Mutating an antibody Fv against a Galliscardovia ingluviei nucleotidyl transferase domain

The target was a polymerase nucleotidyl transferase domain-containing protein from Galliscardovia ingluviei, possibly just one domain of it. All structures and outcomes here are model predictions, untested by experiment.

Target: MLSVQEIGDIAAPIARKVGVSELYLFGSQAKGTATSSSDIDFIYDFPENLSMSERAQNSRALRAKLREAFGTDVDMIRKTYLTEKKSDPMSELMRVAFVSDLNTYTVYRIV

Starting Fv: VH: QVQLVQSGAEVKKPGASVKVSCKASGYSSTKLLISWVRQAPGQGLEWMGVITSLGVTLYAQKLQGRVTMTTDTSTSTAYMELRSLRSDDTAVYYCARITYRPTLVWGQGTTVTVSS VL: DIQMTQSPSSLSASVGDRVTITCRASEDIDDVLSWYQQKPGKAPKLLIYAADTLETGVPSRFSGSGSGTDFTLTISSLQPEDFATYYCQQLKGGLTFGQGTKLEIK

Predicted structure:
């Protein structure tokens, strides 16, 4: 079972190579309640001037490299999905749902 | 991986109500972002609604007024109650946890049969 | 609501065949689309998420592609255990599923 520091040391260089501007650890790993079967949960973001296509491509690359490095699935959600209000009521409710769940966790910044 | 275990099969008459439970077991239960989905015999999957661990809900328009979703975070259990049952409510009812990928992780399903 | 139109509704194929199933969203859902496999009497099982990312433990003969409104699930060489019903599902705004594709042995 990896410590928060060990997770950060593995993930930070991967995130930087892919062009991630922000990376946070949250969930059971960040709370200290993780087991060997626990997912590793990240919030991430890219510089503001990437196109949607570039962000999608880089998100897939980031996920692939983190899964390989940790040997397990990782959960990843982009920060702007959580922070930017949506005009569509259904999309906004889903955002609120994720944020309300996230507020029960400790968050550690890696990048 | 978190497992979702649902309550057992139910047989109901038209006009009755049913309440299905969905218990999350495994690690941290603070990820109680739960969707309910049903599947009538031989049919596709139909979304019913979603609930957060703080009790924020959104229901499918078709079911608004007949469905109530709740959670009990102390027992890591979600509930779905469907009222004023009709024969076309006969279905397998699934709970599914919404992950941050995002994806669904499914319970085993609960068969609800509504017949006179 | 975002509508998901899945095609075909059913198809017959033989072991070893390459199969393609498509899903179209009524509006742009970026890549927030998943594919599920369901066998009779069982809950759906996740195959692919984020349009093209294989779930852990899913065989590499499964692949996904697409973004925006048009998405494809491909099985490169069918195996006997792949005969099932397949669903796409979006999670950008609410949750909606395609109508399903029943894949039967020829």
């Amino acid at each position: 079972m990896l410590s928060v520091q060990e997770i950060g040391d593995i993930a930070a260089p991967i995130a930087r190579k892919v062009g991630v501007s922000e990376l946070y650890l949250f969930g059971s790993q960040a709370k200290g309640t993780a087991t060997s079967s626990s997912d590793i949960d990240f919030i991430y973001d890219f510089p503001e001037n990437l196109s949607m296509s570039e962000r999608a491509q880089n998100s897939r690359a980031l996920r692939a490299k983190l899964r390989e490095a940790f040997g397990t699935d990782v959960d990843m959600i982009r920060k702007t999905y959580l922070t930017e209000k949506k005009s569509d009521p259904m999309s906004e409710l889903m955002r609120v749902a994720f944020v309300s769940d996230l507020n029960t966790y400790t968050v550690y910044r890696i990048v | 991986q978190v497992q979702l275990v649902q309550s057992g099969a139910e047989v109901k008459k038209p006009g009755a109500s049913v309440k299905v439970s969905c218990k999350a077991s495994g690690y941290s239960s603070t990820k109680l972002l739960i969707s309910w989905v049903r599947q009538a015999p031989g049919q596709g999957l139909e979304w019913m609604g979603v609930i957060t661990s703080l009790g924020v809900t959104l229901y499918a328009q078709k079911l608004q007024g007949r469905v109530t979703m709740t959670t009990d975070t102390s027992t890591s259990t979600a509930y779905m109650e469907l009222r004023s049952l009709r024969s076309d409510d006969t279905a397998v009812y699934y709970c599914a946890r919404i992950t941050y990928r995002p994806t669904l992780v499914w319970g085993q399903g609960t068969t609800v049969t509504v017949s006179s | 609501d975002i509508q998901m139109t899945q095609s075909p509704s059913s198809l017959s194929a033989s072991v070893g065949d390459r199969v393609t199933i498509t899903c179209r969203a009524s509006e742009d859902i970026d890549d927030v689309l998943s594919w599920y496999q369901q066998k009779p009497g069982k809950a759906p099982k996740l195959l692919i998420y984020a349009a093209d990312t294989l779930e852990t433990g899913v065989p590499s003969r499964f692949s996904g592609s697409g973004s925006g409104t048009d998405f494809t699930l491909t099985i490169s060489s069918l195996q006997p255990e792949d005969f099932a019903t397949y669903y796409c599902q979006q999670l950008k705004g609410g949750l909606t599923f395609g109508q399903g594709t029943k894949l039967e042995i020829k």

Numbering runs sequentially along each chain, with no antibody scheme. Binder residues are marked VH or VL, and the rest are the target's.

In the starting design, CDR-H2 and CDR-H3 covered a largely hydrophobic helical stretch including M90, L93, M94 and F98. VH Y100 lay against F26, I77 and F98, while VH R101 formed salt bridges with D39, D73 and D75. CDR-L2 and the framework residue VL Y49 faced a helix bearing R60, R63 and R67.

1. The first variant combined VL T to Y at position 53 with VL G to I at position 93. Predicted recognition of the target was poorer. VL T53 had rested on R63, and VL G93 had grazed S91. Either larger side chain may have crowded its site, but no reliable pose emerged to show this.

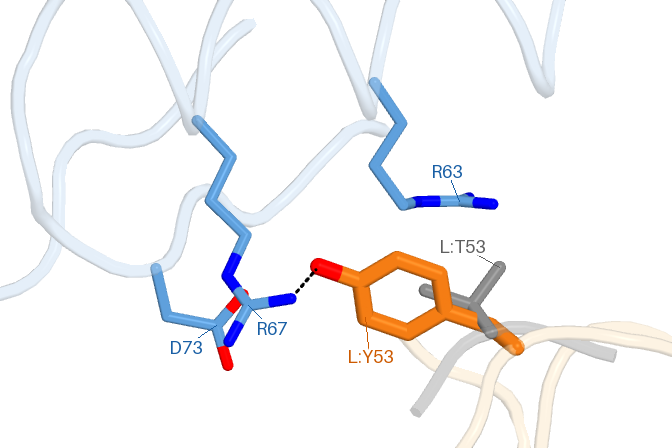
VL T to Y at position 53 near R63, R67 and D73, with the old side chain gray, the new one orange and target residues blue. Only one of the repeated predictions is pictured each time, with dashes for its possible hydrogen bonds; some don't hold up in repeat predictions, and the text doesn't count them.

2. Three CDR-L2 mutations came together: VL T to W at position 53, L to Y at 54 and E to Y at 55. Against the best design so far, the variant lost on predicted affinity and could not be placed confidently. It removed a like-charge pairing between VL E55 and D73, but three aromatics in a row may have been too bulky beside R63 and R67.

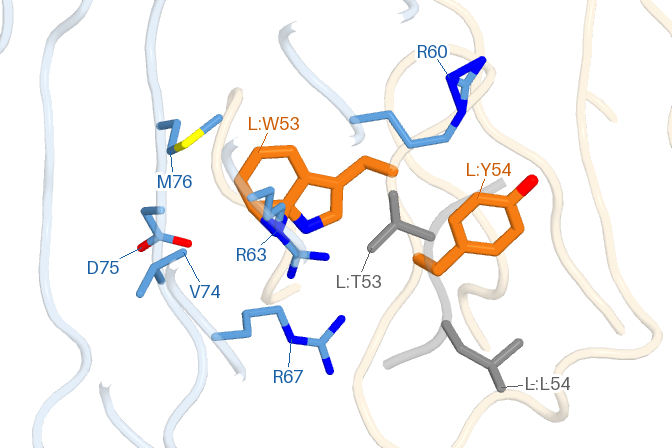
VL T to W at position 53 and L to Y at 54, near R60, R63 and R67.

3. VH L to S at position 58 was paired with VL G to S at position 93. Predicted affinity went up, and both were carried forward. VH S58 kept the contact with M90 but gave up L93, which VH T52 picked up. VL S93 only brushed D88 and S91, while VL D28 gained M52. The Fv may have settled more comfortably, though neither mutation can be credited alone.

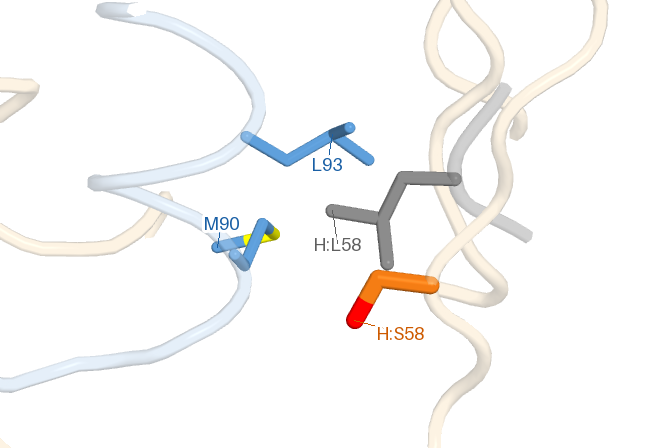
VH L to S at position 58, beside M90 and L93.

4. With VH P to F at position 102, in CDR-H3, modelled recognition was better, and this became the best design so far. The proline had hardly reached Y81, whereas the phenylalanine packed against I77, Y81, M94 and F98. The ring probably filled a hydrophobic hollow that had been left open.

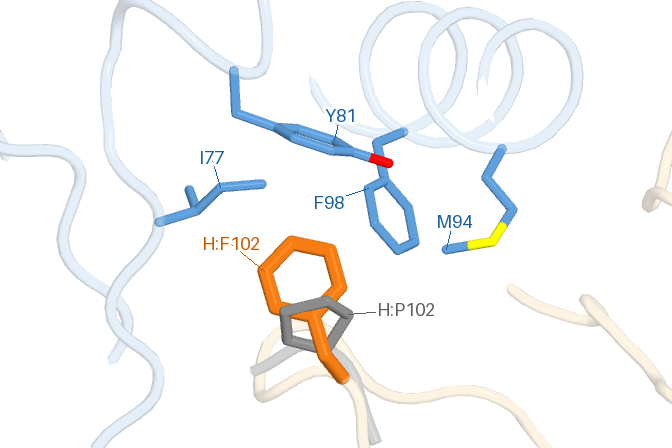
VH P to F at position 102, among I77, Y81, M94 and F98.

5. VL T to V at position 53 tied with the best design so far on predicted affinity and was not kept. Valine, shaped much like threonine, lay against the same R63 and R67, although its neighbors lost some contacts with that helix. The hydroxyl appeared dispensable.

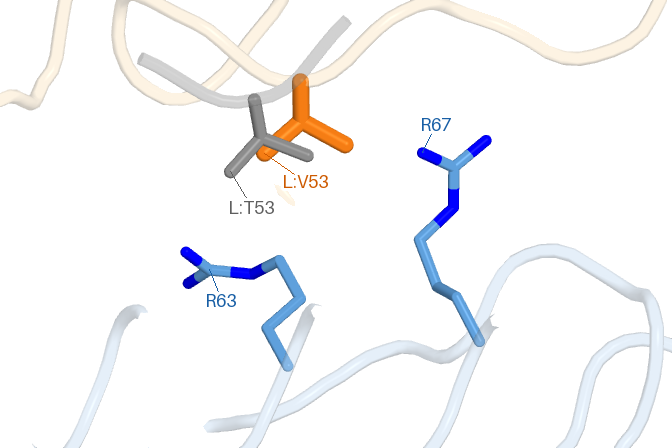
VL T to V at position 53, beside R63 and R67.

6. This variant carried VH V to T at position 56, S to A at 58 and R to P at 101. Computed affinity went down. The first two retained their contacts with L93 and M90, but VH P101 lost the salt bridges to D73 and D75 and only skimmed R63 and M76. Removing a positive charge from this acidic patch was the likeliest cause.

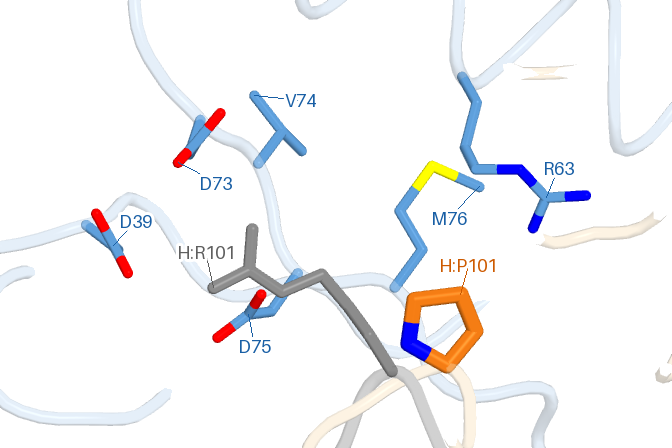
VH R to P at position 101, near D39, D73 and D75.

7. With VH Y to R at position 100 and F back to P at 102, predicted recognition was far poorer, and no dependable pose was found. VH Y100 had packed on F26, D75 and F98 and hydrogen bonded to D101. Losing both rings presumably stripped much of the hydrophobic contact from CDR-H3.

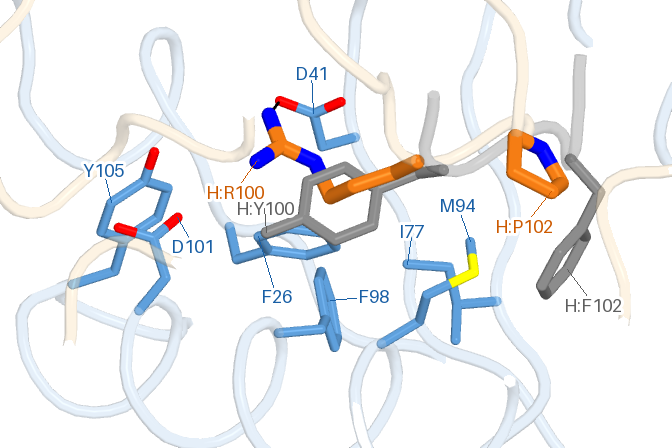
VH Y to R at position 100 and F to P at 102, near F26, M94, F98 and D101.

8. Next came VH R to N at position 101, VL D to H at 52 and VL L to K at 95. The variant lost heavily on predicted affinity and had no trustworthy pose. It removed the charges that had paired with D73, D75 and R60, and put lysine where leucine had covered M90. Any of these could have hurt.

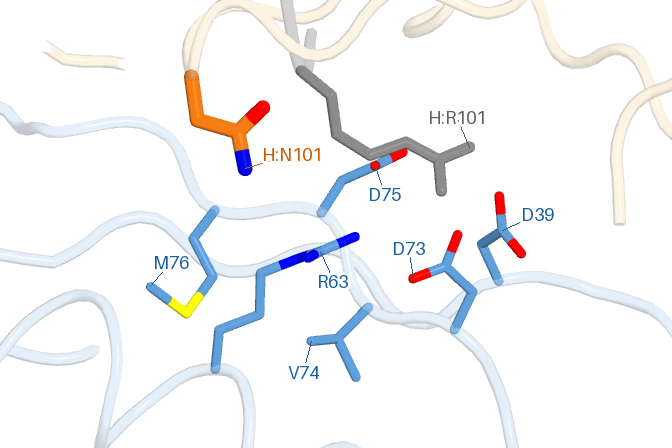
VH R to N at position 101, near D39, D73 and D75.

9. VL Y to Q at position 49, on its own, sent predicted affinity sharply down. The tyrosine had lain against R63 and hydrogen bonded to R67 and D73, while glutamine made no lasting contact. Arginine side chains pack well on aromatic rings, so the missing ring may explain the drop.

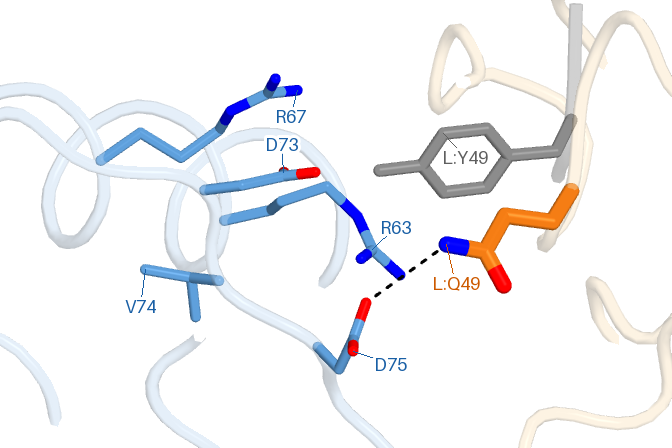
VL Y to Q at position 49, near R63, R67 and D73.

10. In the variant with VH T to S at position 57, VL Y to W at 49 and VL T to I at 56, modelled recognition was intact but no better, so none was kept. VL W49 still packed on R63 without the tyrosine's hydrogen bonds, suggesting that the ring mattered more. VL I56 traded a hydrogen bond to D73 for packing, and VH position 57 still just grazed L93.

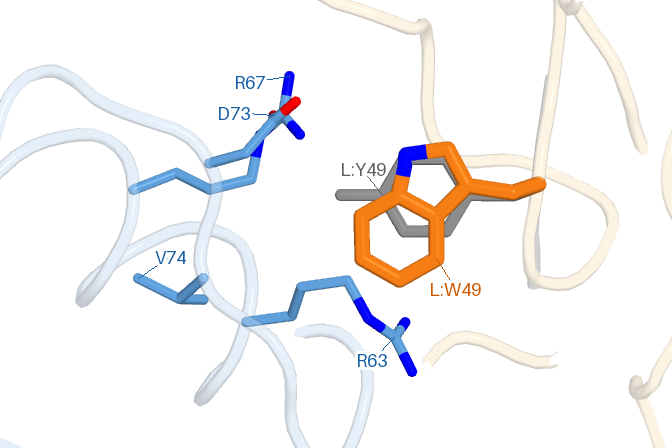
VL Y to W at position 49, near R63, R67 and D73.

11. VH L to F at position 54 with Y to H at 100 drew level on predicted affinity, and neither was retained. VH F54 stayed peripheral, near A97 and S100. VH H100 preserved the packing on F26, D75 and F98 and the hydrogen bond to D101, and added I77. Another polar ring could apparently do the tyrosine's job.

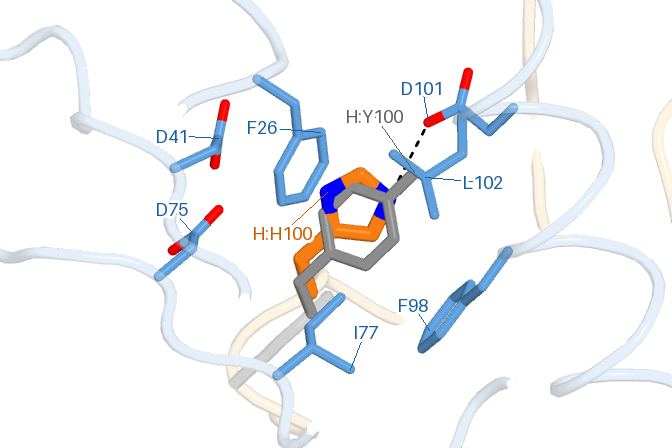
VH Y to H at position 100, among F26, I77, F98 and D101.

12. VH I to S at position 98 and F to I at 102 brought computed affinity far down, leaving the pose uncertain. Both original residues had packed on M94. A small polar residue and a branched one probably covered this hydrophobic surface less well, though their effects could not be separated.

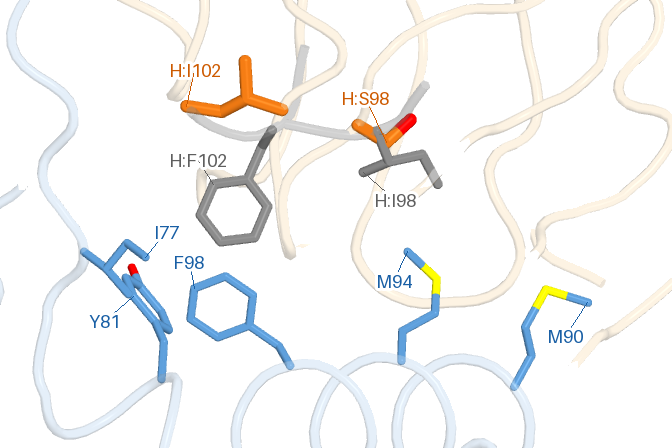
VH I to S at position 98 and F to I at 102, near Y81, M94 and F98.

13. With VH V to A at position 50, predicted recognition was about unchanged, and the valine stayed. Alanine still touched M90 but no longer reached L93, so that contact seemed to contribute little.

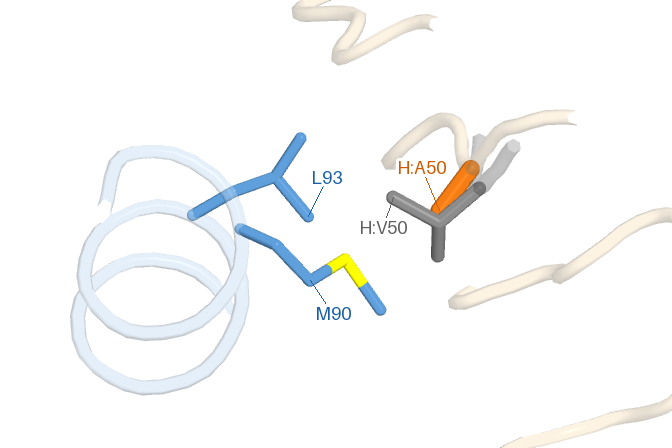
VH V to A at position 50, beside M90 and L93.

14. Here the mutations were VH L to E at position 54, VL Y to R at 49 and VL L to F at 91. The variant fell far behind the best design so far on predicted affinity, and the pose shifted. VL R49 left R63 for a salt bridge with D75, VL F91 stayed on M94, and VH E54 held no contact. The arginine may have been repelled by the basic helix, and new salt bridges from VL D31 and VL D52 to R63 did not compensate.

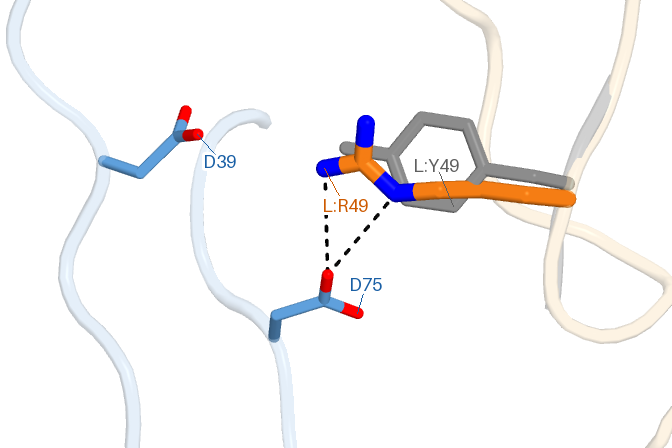
VL Y to R at position 49 near D39 and D75, with the old binder laid onto the new pose.

15. VL Y to F at position 49, G to R at 94 and L to Y at 95 lowered predicted affinity greatly, with no credible pose. The backbone of VL G94 had hydrogen bonded to D88 and S91, and VL L95 had packed on M90. Since tryptophan was tolerated at VL position 49, I would suspect the added CDR-L3 bulk before the lost hydroxyl.

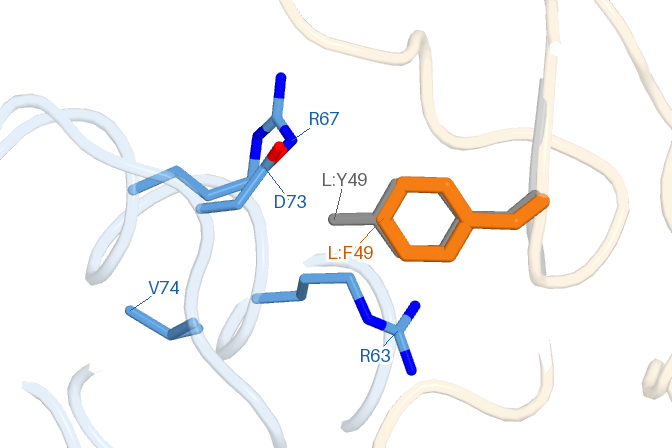
VL Y to F at position 49 near R63, R67 and D73, with the variant laid onto the earlier design's pose.

16. With VH S to G at position 28, S to F at 29 and I to P at 98, modelled recognition was better, and all three were carried forward. The CDR-H1 pair made no steady contact before or after, and VH P98 packed on M94 as isoleucine had. VH Y100 gained I77 and L102, while VH K31 lost Y105. Loop shape may have changed, but the contacts did not single out a cause.

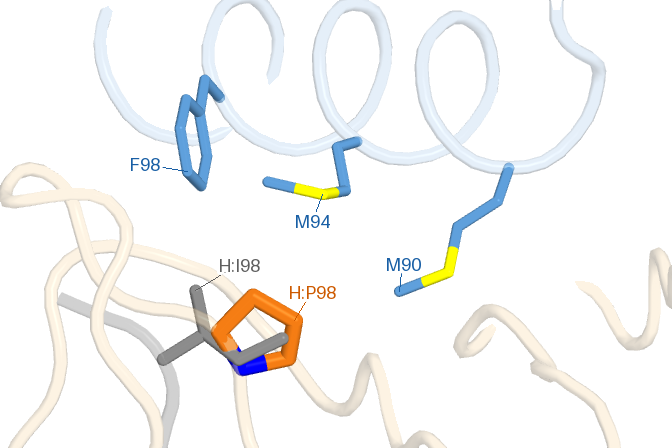
VH I to P at position 98, near M90, M94 and F98.

17. VH S to R at position 35, VL D to N at 30 and VL G to Y at 94 lost by a wide margin on predicted affinity, without a convincing pose. VH S35 had been just within reach of M90, and VL D30 had packed on M52. Large side chains replacing the serine or the glycine may have obstructed the close approach around D88 to S91.

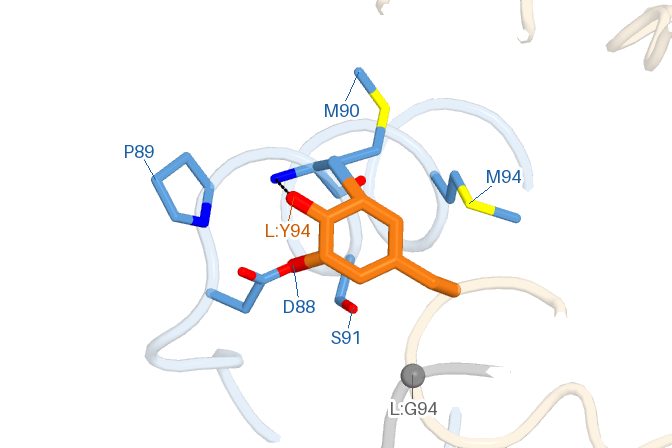
VL G to Y at position 94, near D88, M90 and S91.

The best design overall was variant 16, carrying VH G28, F29, S58, P98 and F102 and VL S93. It was predicted to be far better than the start, with moderate confidence in its interface.

Final Fv: VH: QVQLVQSGAEVKKPGASVKVSCKASGYGFTKLLISWVRQAPGQGLEWMGVITSLGVTSYAQKLQGRVTMTTDTSTSTAYMELRSLRSDDTAVYYCARPTYRFTLVWGQGTTVTVSS VL: DIQMTQSPSSLSASVGDRVTITCRASEDIDDVLSWYQQKPGKAPKLLIYAADTLETGVPSRFSGSGSGTDFTLTISSLQPEDFATYYCQQLKSGLTFGQGTKLEIK

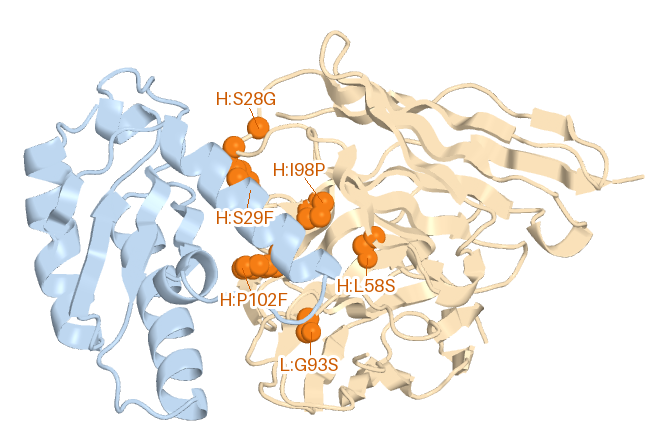
The final complex, with the target pale blue, the binder pale orange and side chains that differ from the start as orange spheres.

For this target, the predictions favored hydrophobic cover over M90, L93, M94 and F98. The clearest single gain was phenylalanine at VH position 102, against Y81 and M94. They also favored a hydrogen-bonding ring at VH position 100 and an aromatic at VL position 49, facing R63 and R67. With less direct evidence, they supported arginine at VH position 101 for the acidic patch, aspartate at VL position 52 for R60, and glycine and leucine at VL positions 94 and 95. The changes to avoid were losing those rings or charge pairs and, judging only from combined mutations, adding bulk at VL positions 53 and 93 to 95.